# Side-chain replacements in an antibody against a Prevotella DUF600 family protein

The target, a DUF600 family protein from Prevotella (possibly one domain of it): MTIDEIYEVIANGVVACLSTEVWDKAVLYVQGDNTYVETTGIYECKGKTFNLNTHNIDTEVSFALMELHEITTAENSNQWNRATFTIFHDGNFNMEFQWDQELADEINSLS

The starting antibody Fv, with heavy (HC) and light (LC) chains each numbered sequentially: VH: QVQLVQSGPEVKKPGTSMKISCKASGFNFSKYSMQWVRQARGQRLEWIGWIHHINDETNYAQKFQERVTITRDMSTSTAYMELSSLRSEDTAVYYCAASLLRITGFVYWGQGTLVTVSS VL: DIQMTQSPSSLSASVGDRVTITCRASQSVYSYLNWYQQKPGRAPKLLIYAASKLVSGVPSRFSGSGSGTDFTLTISSLQPEDFATYYCQQSFSVPFTFGQGTKLEIK

This is the structural model for those sequences.
């Protein structure tokens, strides 16, 4: 997929998790790499925050996020293991990537 | 040293509530989601619910949805599970557990709390 | 809910034997499959996560394999301390369901 197609899949998948047509913004919190993805989220409506139920999120979103990780970390640059996807009711969105060293260390210590 | 230390055994009458504490030490409590699982005598492990470390999202198994509340207190590194409207079939050992990610499973477990519901 | 079915329900084996326990999910859980050991009166202990990744401190005689719906736990050379009940668990989607368990007994 192209990067634009990846973001379209993510955006459509997040909006599909909303149980209401009245919402201002939704945020997907992502942990993962090119082999796994974990998500949770919130949405806001009229200044109040609610949980976004992502356990039913389309698996195409998980594959899109894993592919995004592979593309954006190619040649070992711009490493990330967390991402924050924000989408507004008007369709505008933003993606921010973060490196959480404590998460990386904890995963490595498990094995 | 990693520990999850649960509150002691309880004997309860039907129709009452119980609340179990699970105090964590030896790991970064803010990075782990807290899970609750029970096991009746001779039965399989049964997942009750969880509280997610990022946004305090809770999810409960359908059979507990109307009776369970899971919370946590970051200042004391303690998770709690309250179960109301107790019945005799709620007699079980209740465990808390900690998970880093869903894919890593339940890495740390409390010692278990026996809750007995009888008249 | 994703149903987890273990086979066999119980198994008798001797020290030194190779033991295989299987677990089947009612739908794909990808690699979100964990294996636990539980001894009487004690909490479960995580052995394997992500279908095949061995937890630090768990003996290398334990291994896991599979993906999707069909998974296997193998003990290559059974030791006296391995007699316990083993549970698989999917952690792909809530509720995070467990198999019914496999009781491994000394022959």
């Amino acid at each position: 997929m192209t990067i634009d197609e990846i973001y379209e899949v993510i955006a459509n998948g997040v909006v599909a998790c909303l149980s209401t047509e009245v919402w201002d913004k939704a945020v997907l919190y992502v942990q993962g790499d090119n082999t796994y993805v974990e998500t949770t989220g919130i949405y806001e409506c009229k200044g109040k925050t609610f949980n976004l139920n992502t356990h039913n999120i389309d698996t195409e979103v998980s594959f899109a996020l894993m592919e995004l990780h592979e593309i954006t970390t190619a040649e070992n640059s711009n490493q990330w293991n967390r991402a924050t996807f924000t989408i507004f009711h008007d369709g505008n969105f933003n993606m921010e990537f973060q490196w959480d060293q404590e998460l990386a260390d904890e995963i490595n210590s498990l094995s | 040293q990693v520990q999850l230390v649960q509150s002691g055994p309880e004997v309860k009458k039907p129709g009452t509530s119980m609340k179990i504490s699970c105090k964590a030490s030896g790991f970064n409590f803010s990075k782990y989601s807290m899970q609750w699982v029970r096991q009746a005598r001779g039965q399989r492990l049964e997942w009750i619910g969880w509280i997610h470390h990022i946004n305090d999202e809770t999810n409960y198994a359908q059979k507990f949805q109307e009776r369970v509340t899971i919370t946590r207190d970051m200042s004391t590194s303690t998770a709690y599970m309250e179960l109301s409207s107790l019945r005799s079939e709620d007699t079980a050992v209740y465990y808390c557990a900690a998970s880093l990610l869903r894919i890593t499973g339940f890495v740390y477990w409390g010692q278990g709390t026996l809750v007995t519901v009888s008249s | 809910d994703i149903q987890m079915t273990q086979s066999p329900s119980s198994l008798s084996a001797s020290v030194g034997d190779r033991v295989t326990i299987t677990c089947r999910a009612s739908q794909s859980v990808y690699s979100y499959l964990n294996w636990y050991q539980q001894k009487p009166g004690r909490a479960p202990k995580l052995l394997i996560y992500a279908a095949s990744k061995l937890v630090s401190g768990v003996p290398s005689r334990f291994s896991g394999s599979g993906s999707g719906t069909d998974f296997t736990l193998t003990i290559s050379s059974l030791q006296p301390e391995d007699f316990a009940t083993y549970y698989c668990q999917q952690s792909f989607s809530v509720p995070f369901t467990f198999g019914q368990g496999t009781k491994l007994e000394i022959k």

All structures here are computer models, and every effect on binding is predicted from them rather than measured.

Candidate 1. HC Leu101→Ile and HC Arg102→Lys both alter CDR-H3. The leucine packs against target Gln31, Tyr36, Glu38 and Ile107, and the arginine forms a salt bridge with Glu38. The pair likely makes the antibody neither a tighter nor a looser binder, so the starting design stays. Isoleucine loses touch with Glu38, and lysine gives up the salt bridge but keeps the packing and backbone hydrogen bond there. That salt bridge may therefore be dispensable.

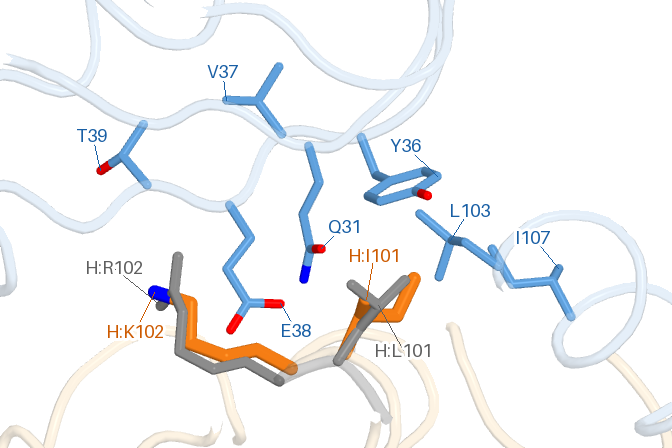
HC Leu101→Ile and HC Arg102→Lys near target Gln31, Tyr36, Glu38 and Ile107, with old side chains gray, new ones orange and target residues blue. Only one of the repeated predictions is pictured each time, with dashes for its possible hydrogen bonds; the text follows the consensus of the predictions, so the two can differ.

Candidate 2. HC Leu101→Arg replaces the same leucine, while LC Val55→Gln replaces a CDR-L2 residue that grazes target Leu110. Per the model, these replacements probably impair recognition severely, and both are dropped. No reliable bound arrangement emerges, so there are no new contacts to read. A long, charged side chain may fit poorly between target Tyr36 and Ile107, though the glutamine could share responsibility.

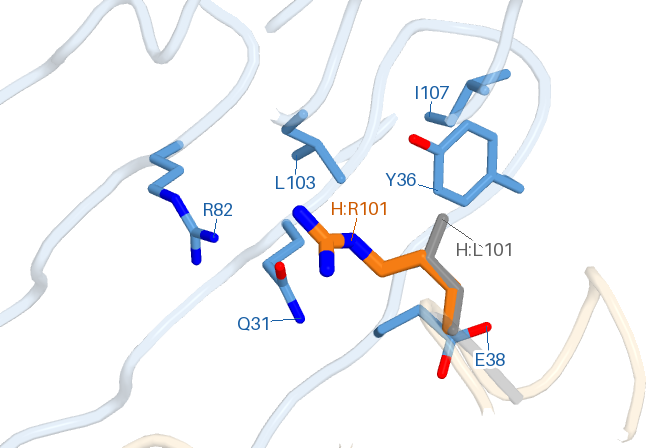
HC Leu101→Arg, laid onto the earlier design's pose, among target Gln31, Tyr36, Glu38 and Ile107.

Candidate 3. HC Ile54→Ser shrinks a CDR-H2 side chain that rests on target Tyr29 and Thr40. Predicted binding is essentially unaffected, and the isoleucine stays. Serine only brushes Thr40, which suggests that hydrophobic packing from this position contributes little.

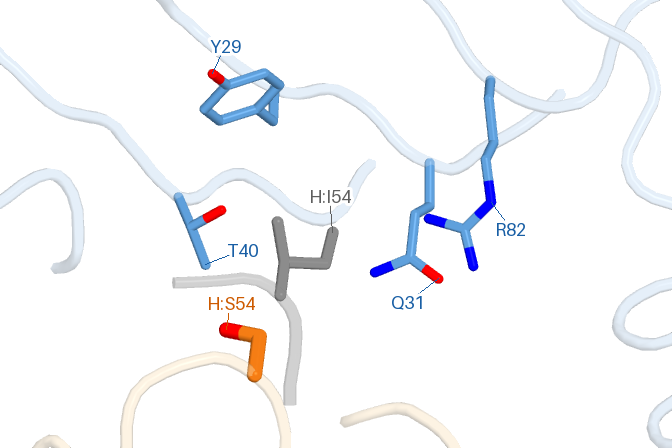
HC Ile54→Ser beside target Tyr29, Thr40 and Arg82.

Candidate 4. HC Ile54→Glu puts an acid in place of that isoleucine, and LC Ser93→Phe replaces a CDR-L3 residue that scarcely reaches target His55. Together they likely make a tighter binder, which becomes the best design so far. The glutamate forms a salt bridge with target Arg82, whereas the phenylalanine just skims target Asn56. Charge pairing is the more plausible source of the gain, although neither replacement is tested alone.

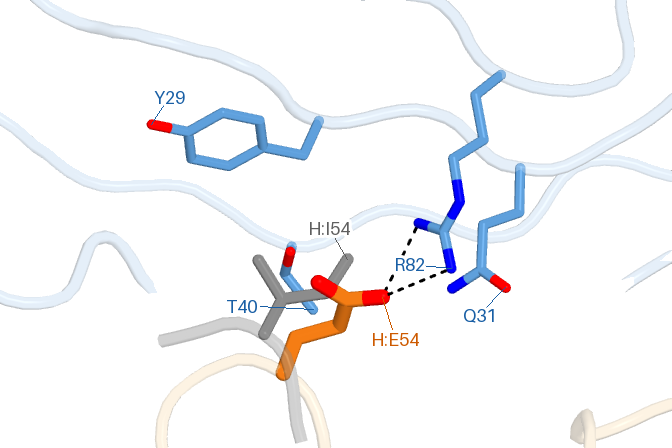
HC Ile54→Glu beside target Tyr29, Thr40 and Arg82.

Candidate 5. HC Asn55→Arg lengthens a CDR-H2 residue that now lies only loosely against target Thr40, Gly41 and Asn51. HC Leu100→Ile reshapes one that packs on target Leu103, Glu106 and Ile107. According to the model, the pair probably enhances recognition, and both are carried forward. The arginine lies against target Tyr29 and hydrogen-bonds to Thr40, while the isoleucine holds Glu106 and Ile107 but leaves Leu103. Nearby, HC His52 and HC His53 gain hydrogen bonds to target Glu38 and Gln31, respectively, so a better-seated CDR-H2 may explain the result.

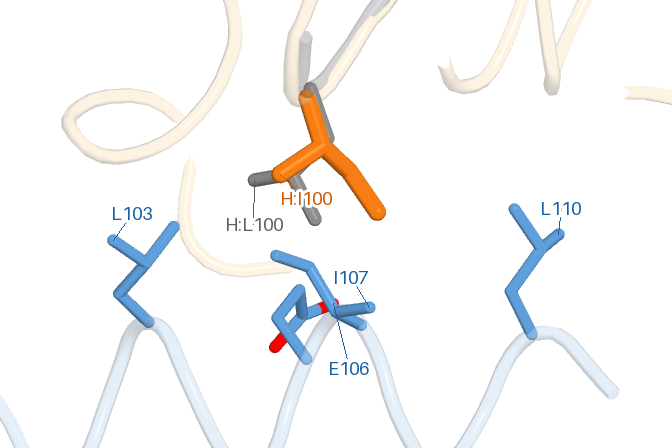
HC Leu100→Ile beside target Leu103, Glu106, Ile107 and Leu110.

Candidate 6. HC Glu54→Pro and HC Glu57→Arg remove two acids from CDR-H2. The first packs on target Thr40 and pairs with Arg82; the second packs on target Thr40 and Asn51 and hydrogen-bonds to His55. Computed binding suffers badly, and neither is kept. The model finds no trustworthy placement for this antibody. Proline cannot form the salt bridge and restricts the backbone, and arginine reverses a charge, so either could disrupt the loop's fit.

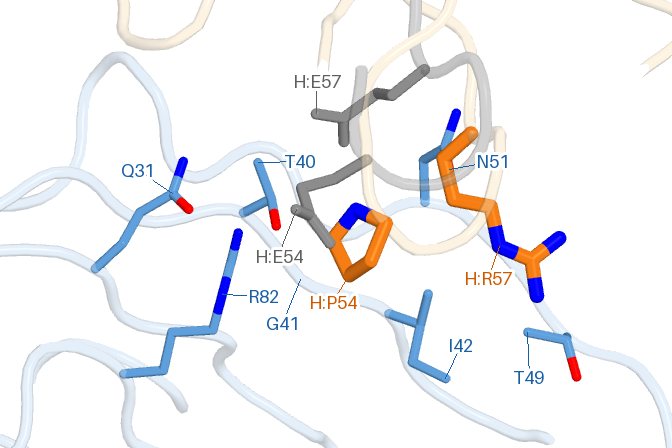
HC Glu54→Pro and HC Glu57→Arg near target Thr40, Asn51 and Arg82.

Candidate 7. HC Glu54→Gln neutralizes the partner of target Arg82, and LC Val94→Gln replaces a CDR-L3 residue whose backbone hydrogen-bonds to target Asn56. This likely yields a far looser binder than the best design so far, and it is discarded. HC Gln54 hydrogen-bonds to target Thr40 without a salt bridge, LC Gln94 packs on target His55, and the hydrogen bonds from HC His52 and His53 vanish. Since glutamine closely matches glutamate in shape, the missing charge is a reasonable suspect, though the light-chain replacement may also contribute.

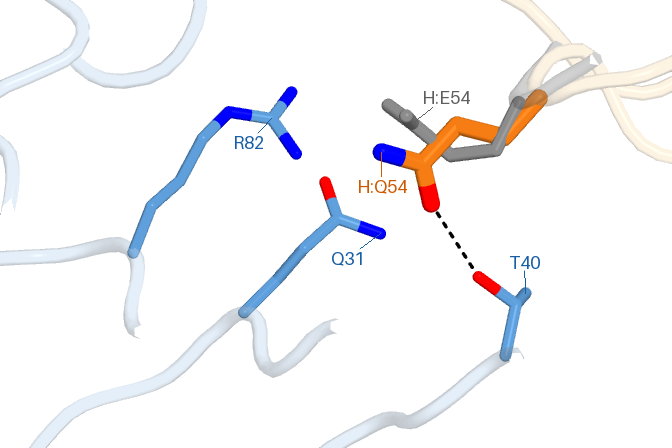
HC Glu54→Gln beside target Gln31, Thr40 and Arg82.

Candidate 8. HC Leu101→Phe enlarges the residue now nestled among target Gln31, Tyr36, Glu38 and Leu103. LC Tyr49→Trp replaces a framework residue that packs on target Leu110 and Ser111 and hydrogen-bonds to the latter. Per the model, recognition is probably impaired, so both are set aside. Phenylalanine additionally reaches target Ile107, and tryptophan keeps the hydrogen bond but no longer packs on Ser111. HC His53 loses its bond to target Gln31, and LC Val55 slips off Leu110, hinting that the larger rings displace their neighbors.

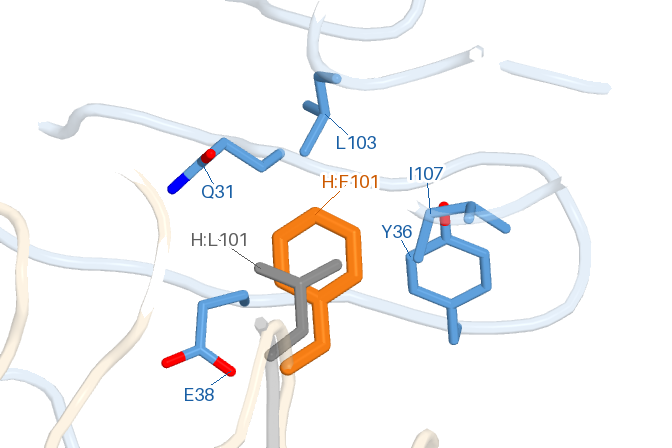
HC Leu101→Phe among target Gln31, Tyr36, Glu38, Leu103 and Ile107.

Candidate 9. HC Leu101→Phe returns, this time with LC Tyr49→Phe, which removes the hydroxyl from the tyrosine bonded to target Ser111. Binding is predicted to suffer greatly, and the pair is rejected. LC Phe49 still packs on target Leu110 and Ser111 but cannot hydrogen-bond through its side chain. This candidate differs from the previous one only at LC position 49, so its steeper decline suggests that the bond to Ser111 matters.

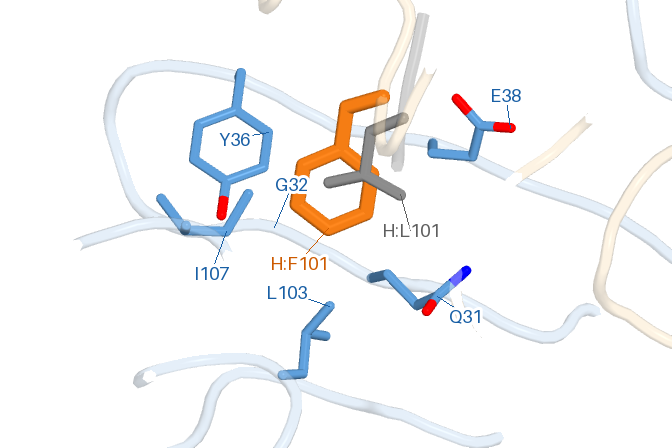
HC Leu101→Phe among target Gln31, Gly32, Tyr36, Glu38 and Ile107.

Candidate 10. HC Lys31→Arg alters a CDR-H1 residue that forms salt bridges with target Asp100 and Glu102 while lying near the like-charged Arg82. The replacement likely makes the antibody a tighter binder, and it joins the best design so far. Arginine keeps the same contacts, and HC Asn28 picks up a hydrogen bond to Glu102. Its broad guanidinium group may engage this acidic patch better than the single amine of lysine.

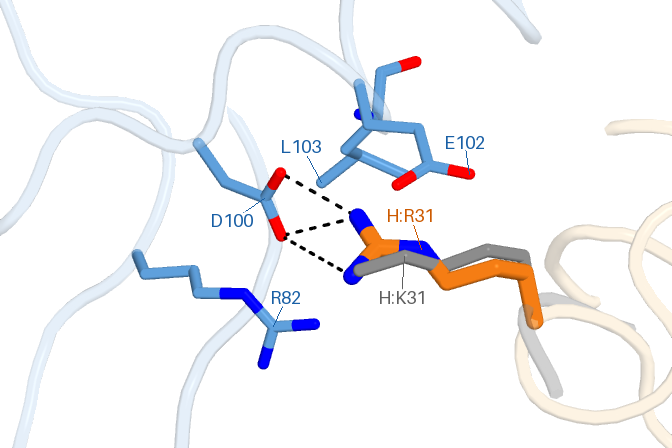
HC Lys31→Arg beside target Arg82, Asp100 and Glu102.

Candidate 11. HC Leu101→Val shortens the leucine lying against target Gln31, Tyr36, Glu38 and Leu103. LC Tyr32→Arg replaces a CDR-L1 ring that packs on target Tyr36 and hydrogen-bonds to the backbone of Val37. The model indicates that recognition is probably much impaired, and neither is retained. Valine keeps the leucine's partners, while arginine packs on and bonds to Tyr36 but loses Val37. HC Arg102 gains a salt bridge to target Asp33 yet loses its backbone bond to Glu38. Those lost bonds may have helped align the antibody on this target strand.

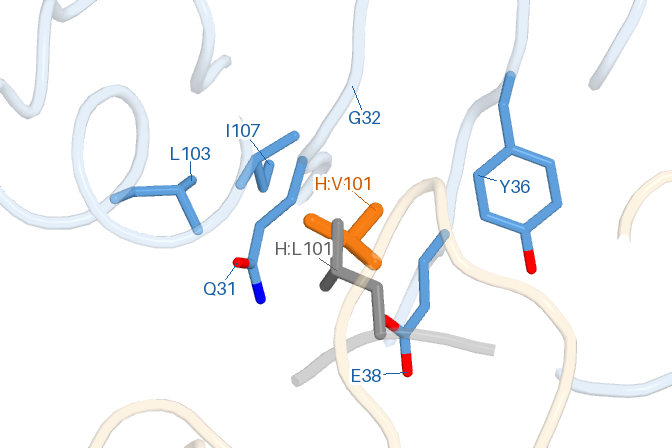
HC Leu101→Val among target Gln31, Tyr36, Glu38 and Leu103.

Candidate 12. HC Glu54→Arg reverses the charge facing target Arg82. LC Ser56→Glu alters a CDR-L2 residue that packs on target Ser111 and shares a backbone hydrogen bond with Leu110. Modelled binding suffers sharply, so both are abandoned. The light-chain contacts persist, but HC Arg54 now sets a positive charge near Arg82 and packs on target Tyr29, while HC Arg55 loses Tyr29 and Thr40. Repulsion and a disturbed CDR-H2 are the likelier causes.

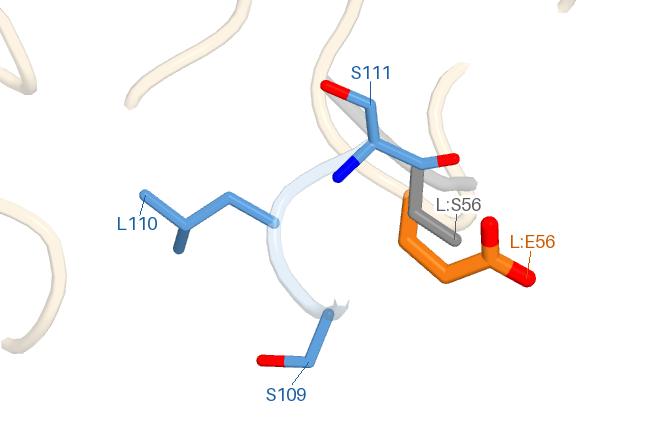
LC Ser56→Glu beside target Ser109, Leu110 and Ser111.

Candidate 13. HC Leu101→Thr puts a small polar residue in the leucine's place. LC Val94→Leu enlarges a residue that packs on target His55 and bonds through its backbone to Asn56. The result is likely a looser binder, and it is not pursued. LC Leu94 preserves those contacts, whereas threonine touches target Tyr36 and Ile107 but leaves Gln31, Glu38 and Leu103. It may simply fill the site too poorly.

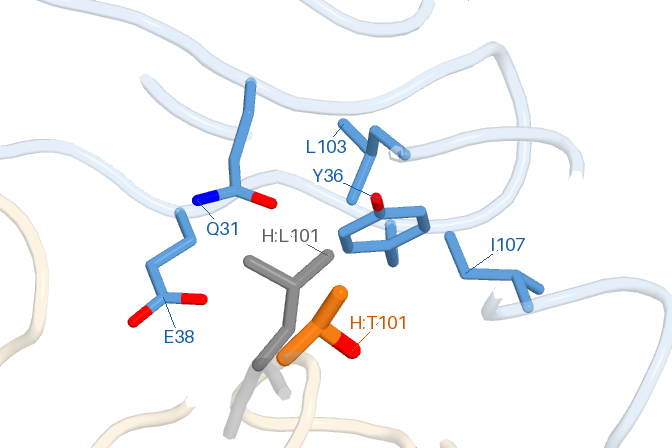
HC Leu101→Thr among target Gln31, Tyr36, Glu38, Leu103 and Ile107.

Candidate 14. LC Phe92→Tyr adds a hydroxyl to a CDR-L3 ring that packs on target Thr59. Per the model, this probably leaves recognition intact, and phenylalanine stays. Tyrosine trades the packing for hydrogen bonds to target Thr59 and Ser62. On an exposed helix, such bonds may do little more than replace those made with water.

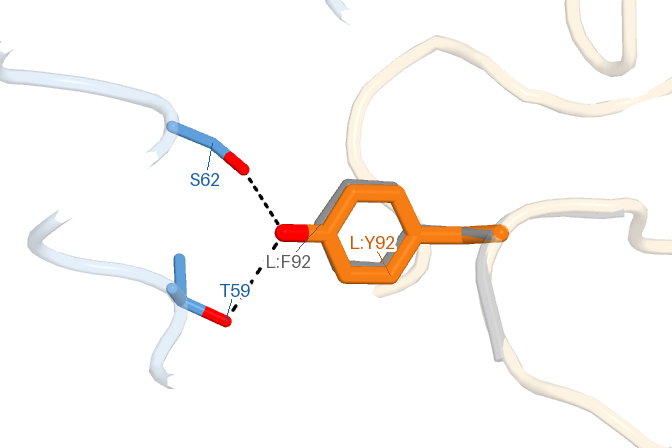
LC Phe92→Tyr beside target Thr59 and Ser62.

Candidate 15. LC Ser31→Ile alters a CDR-L1 residue with no lasting target contact, and LC Phe92→Trp enlarges the ring on target Thr59. Predicted binding improves, making this the best design so far. Tryptophan spreads across target Thr59, Ser62, Phe63 and Met66. Isoleucine only grazes target Thr35, but its neighbor LC Tyr30 now packs there and hydrogen-bonds to the backbone. Wider coverage of the helix and a repositioned CDR-L1 could both contribute.

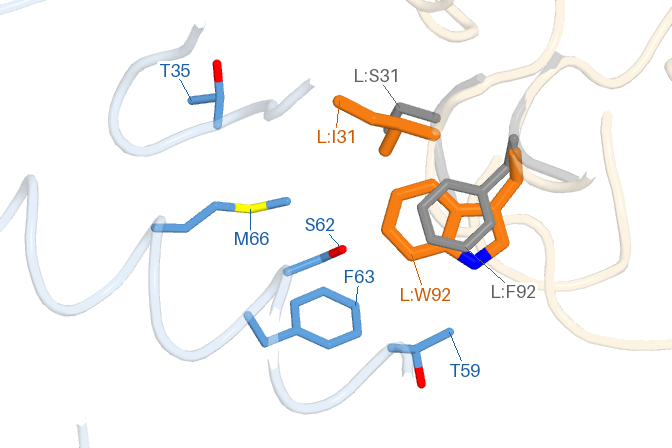
LC Phe92→Trp and LC Ser31→Ile near target Thr35, Thr59, Ser62, Phe63 and Met66.

Candidate 16. HC His53→Trp replaces the histidine hydrogen-bonded to target Gln31, and LC Ile31→Lys replaces the isoleucine at the edge of target Thr35. These likely make a looser binder than the best design so far, so both are dropped. Tryptophan packs on Gln31 without the bond, although HC Glu54 gains one there. Lysine finds no stable partner, and LC Tyr30 lets go of Thr35. Either local change could account for the decline.

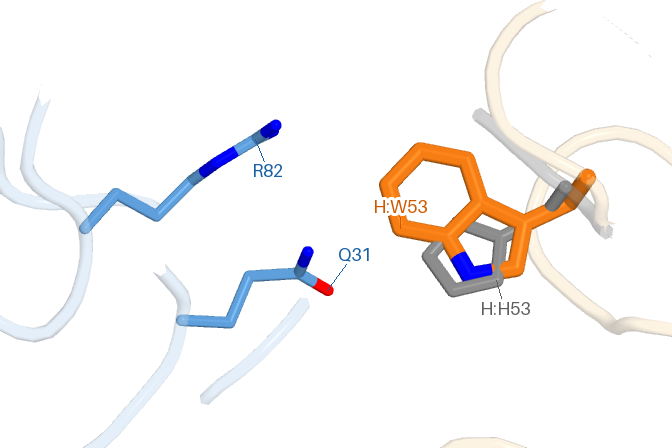
HC His53→Trp beside target Gln31 and Arg82.

Candidate 17. HC Tyr32→Trp enlarges a CDR-H1 ring that packs on and hydrogen-bonds to target Glu106. In the model, recognition probably remains about the same, and tyrosine is retained. Tryptophan keeps the hydrogen bond but not the packing, suggesting that either aromatic donor can serve.

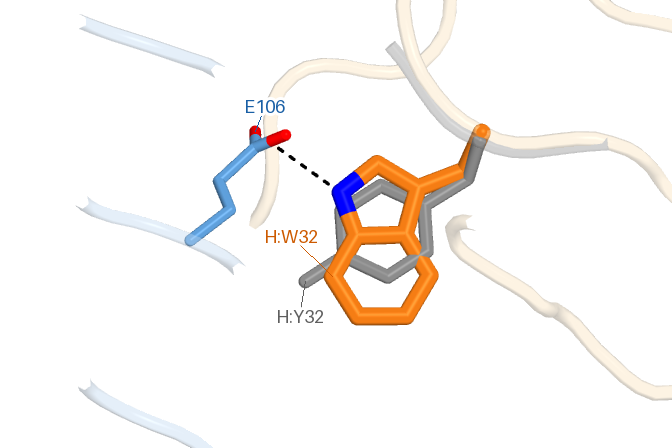
HC Tyr32→Trp beside target Glu106.

Candidate 15 is the best design overall, with a confidently modelled interface and far better predicted binding than the start. It carries HC Lys31→Arg, Ile54→Glu, Asn55→Arg and Leu100→Ile, together with LC Ser31→Ile, Phe92→Trp and Ser93→Phe.

Its sequence: VH: QVQLVQSGPEVKKPGTSMKISCKASGFNFSRYSMQWVRQARGQRLEWIGWIHHERDETNYAQKFQERVTITRDMSTSTAYMELSSLRSEDTAVYYCAASILRITGFVYWGQGTLVTVSS VL: DIQMTQSPSSLSASVGDRVTITCRASQSVYIYLNWYQQKPGRAPKLLIYAASKLVSGVPSRFSGSGSGTDFTLTISSLQPEDFATYYCQQSWFVPFTFGQGTKLEIK

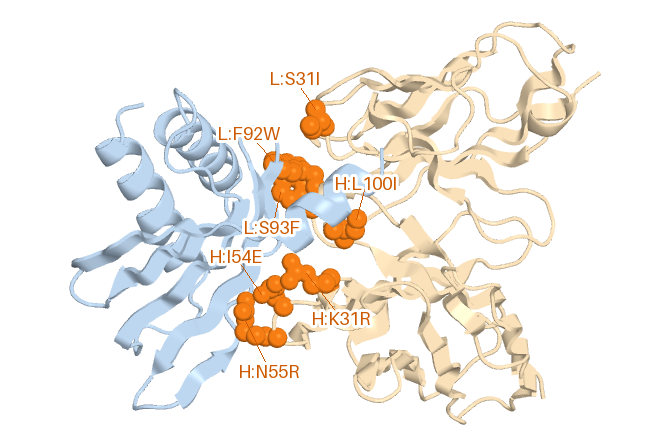
The whole final complex, with the target pale blue, the antibody pale orange and side chains that differ from the start shown as orange spheres.

For this target, the predictions favor matched charges: glutamate at HC 54 opposite target Arg82, and arginine at HC 31 by target Asp100 and Glu102. They also favor a CDR-H2 whose His52, His53 and Arg55 hydrogen-bond to target Glu38, Gln31 and Thr40, respectively. Around target Tyr36 and Ile107, they favor a medium aliphatic side chain, leucine or possibly isoleucine, at HC 101, with the backbone of HC 102 bonded to target Glu38.

On the light chain, the favored design places tryptophan at LC 92 across the target helix from Thr59 to Met66, and keeps tyrosines at LC 32 and LC 49 bonded to target Val37 and Ser111. The predictions argue against giving up the acid at HC 54, removing the hydrogen-bonding group at LC 49, or putting charged, aromatic or smaller residues at HC 101. Most of these preferences come from paired replacements, so they remain inferences about individual positions.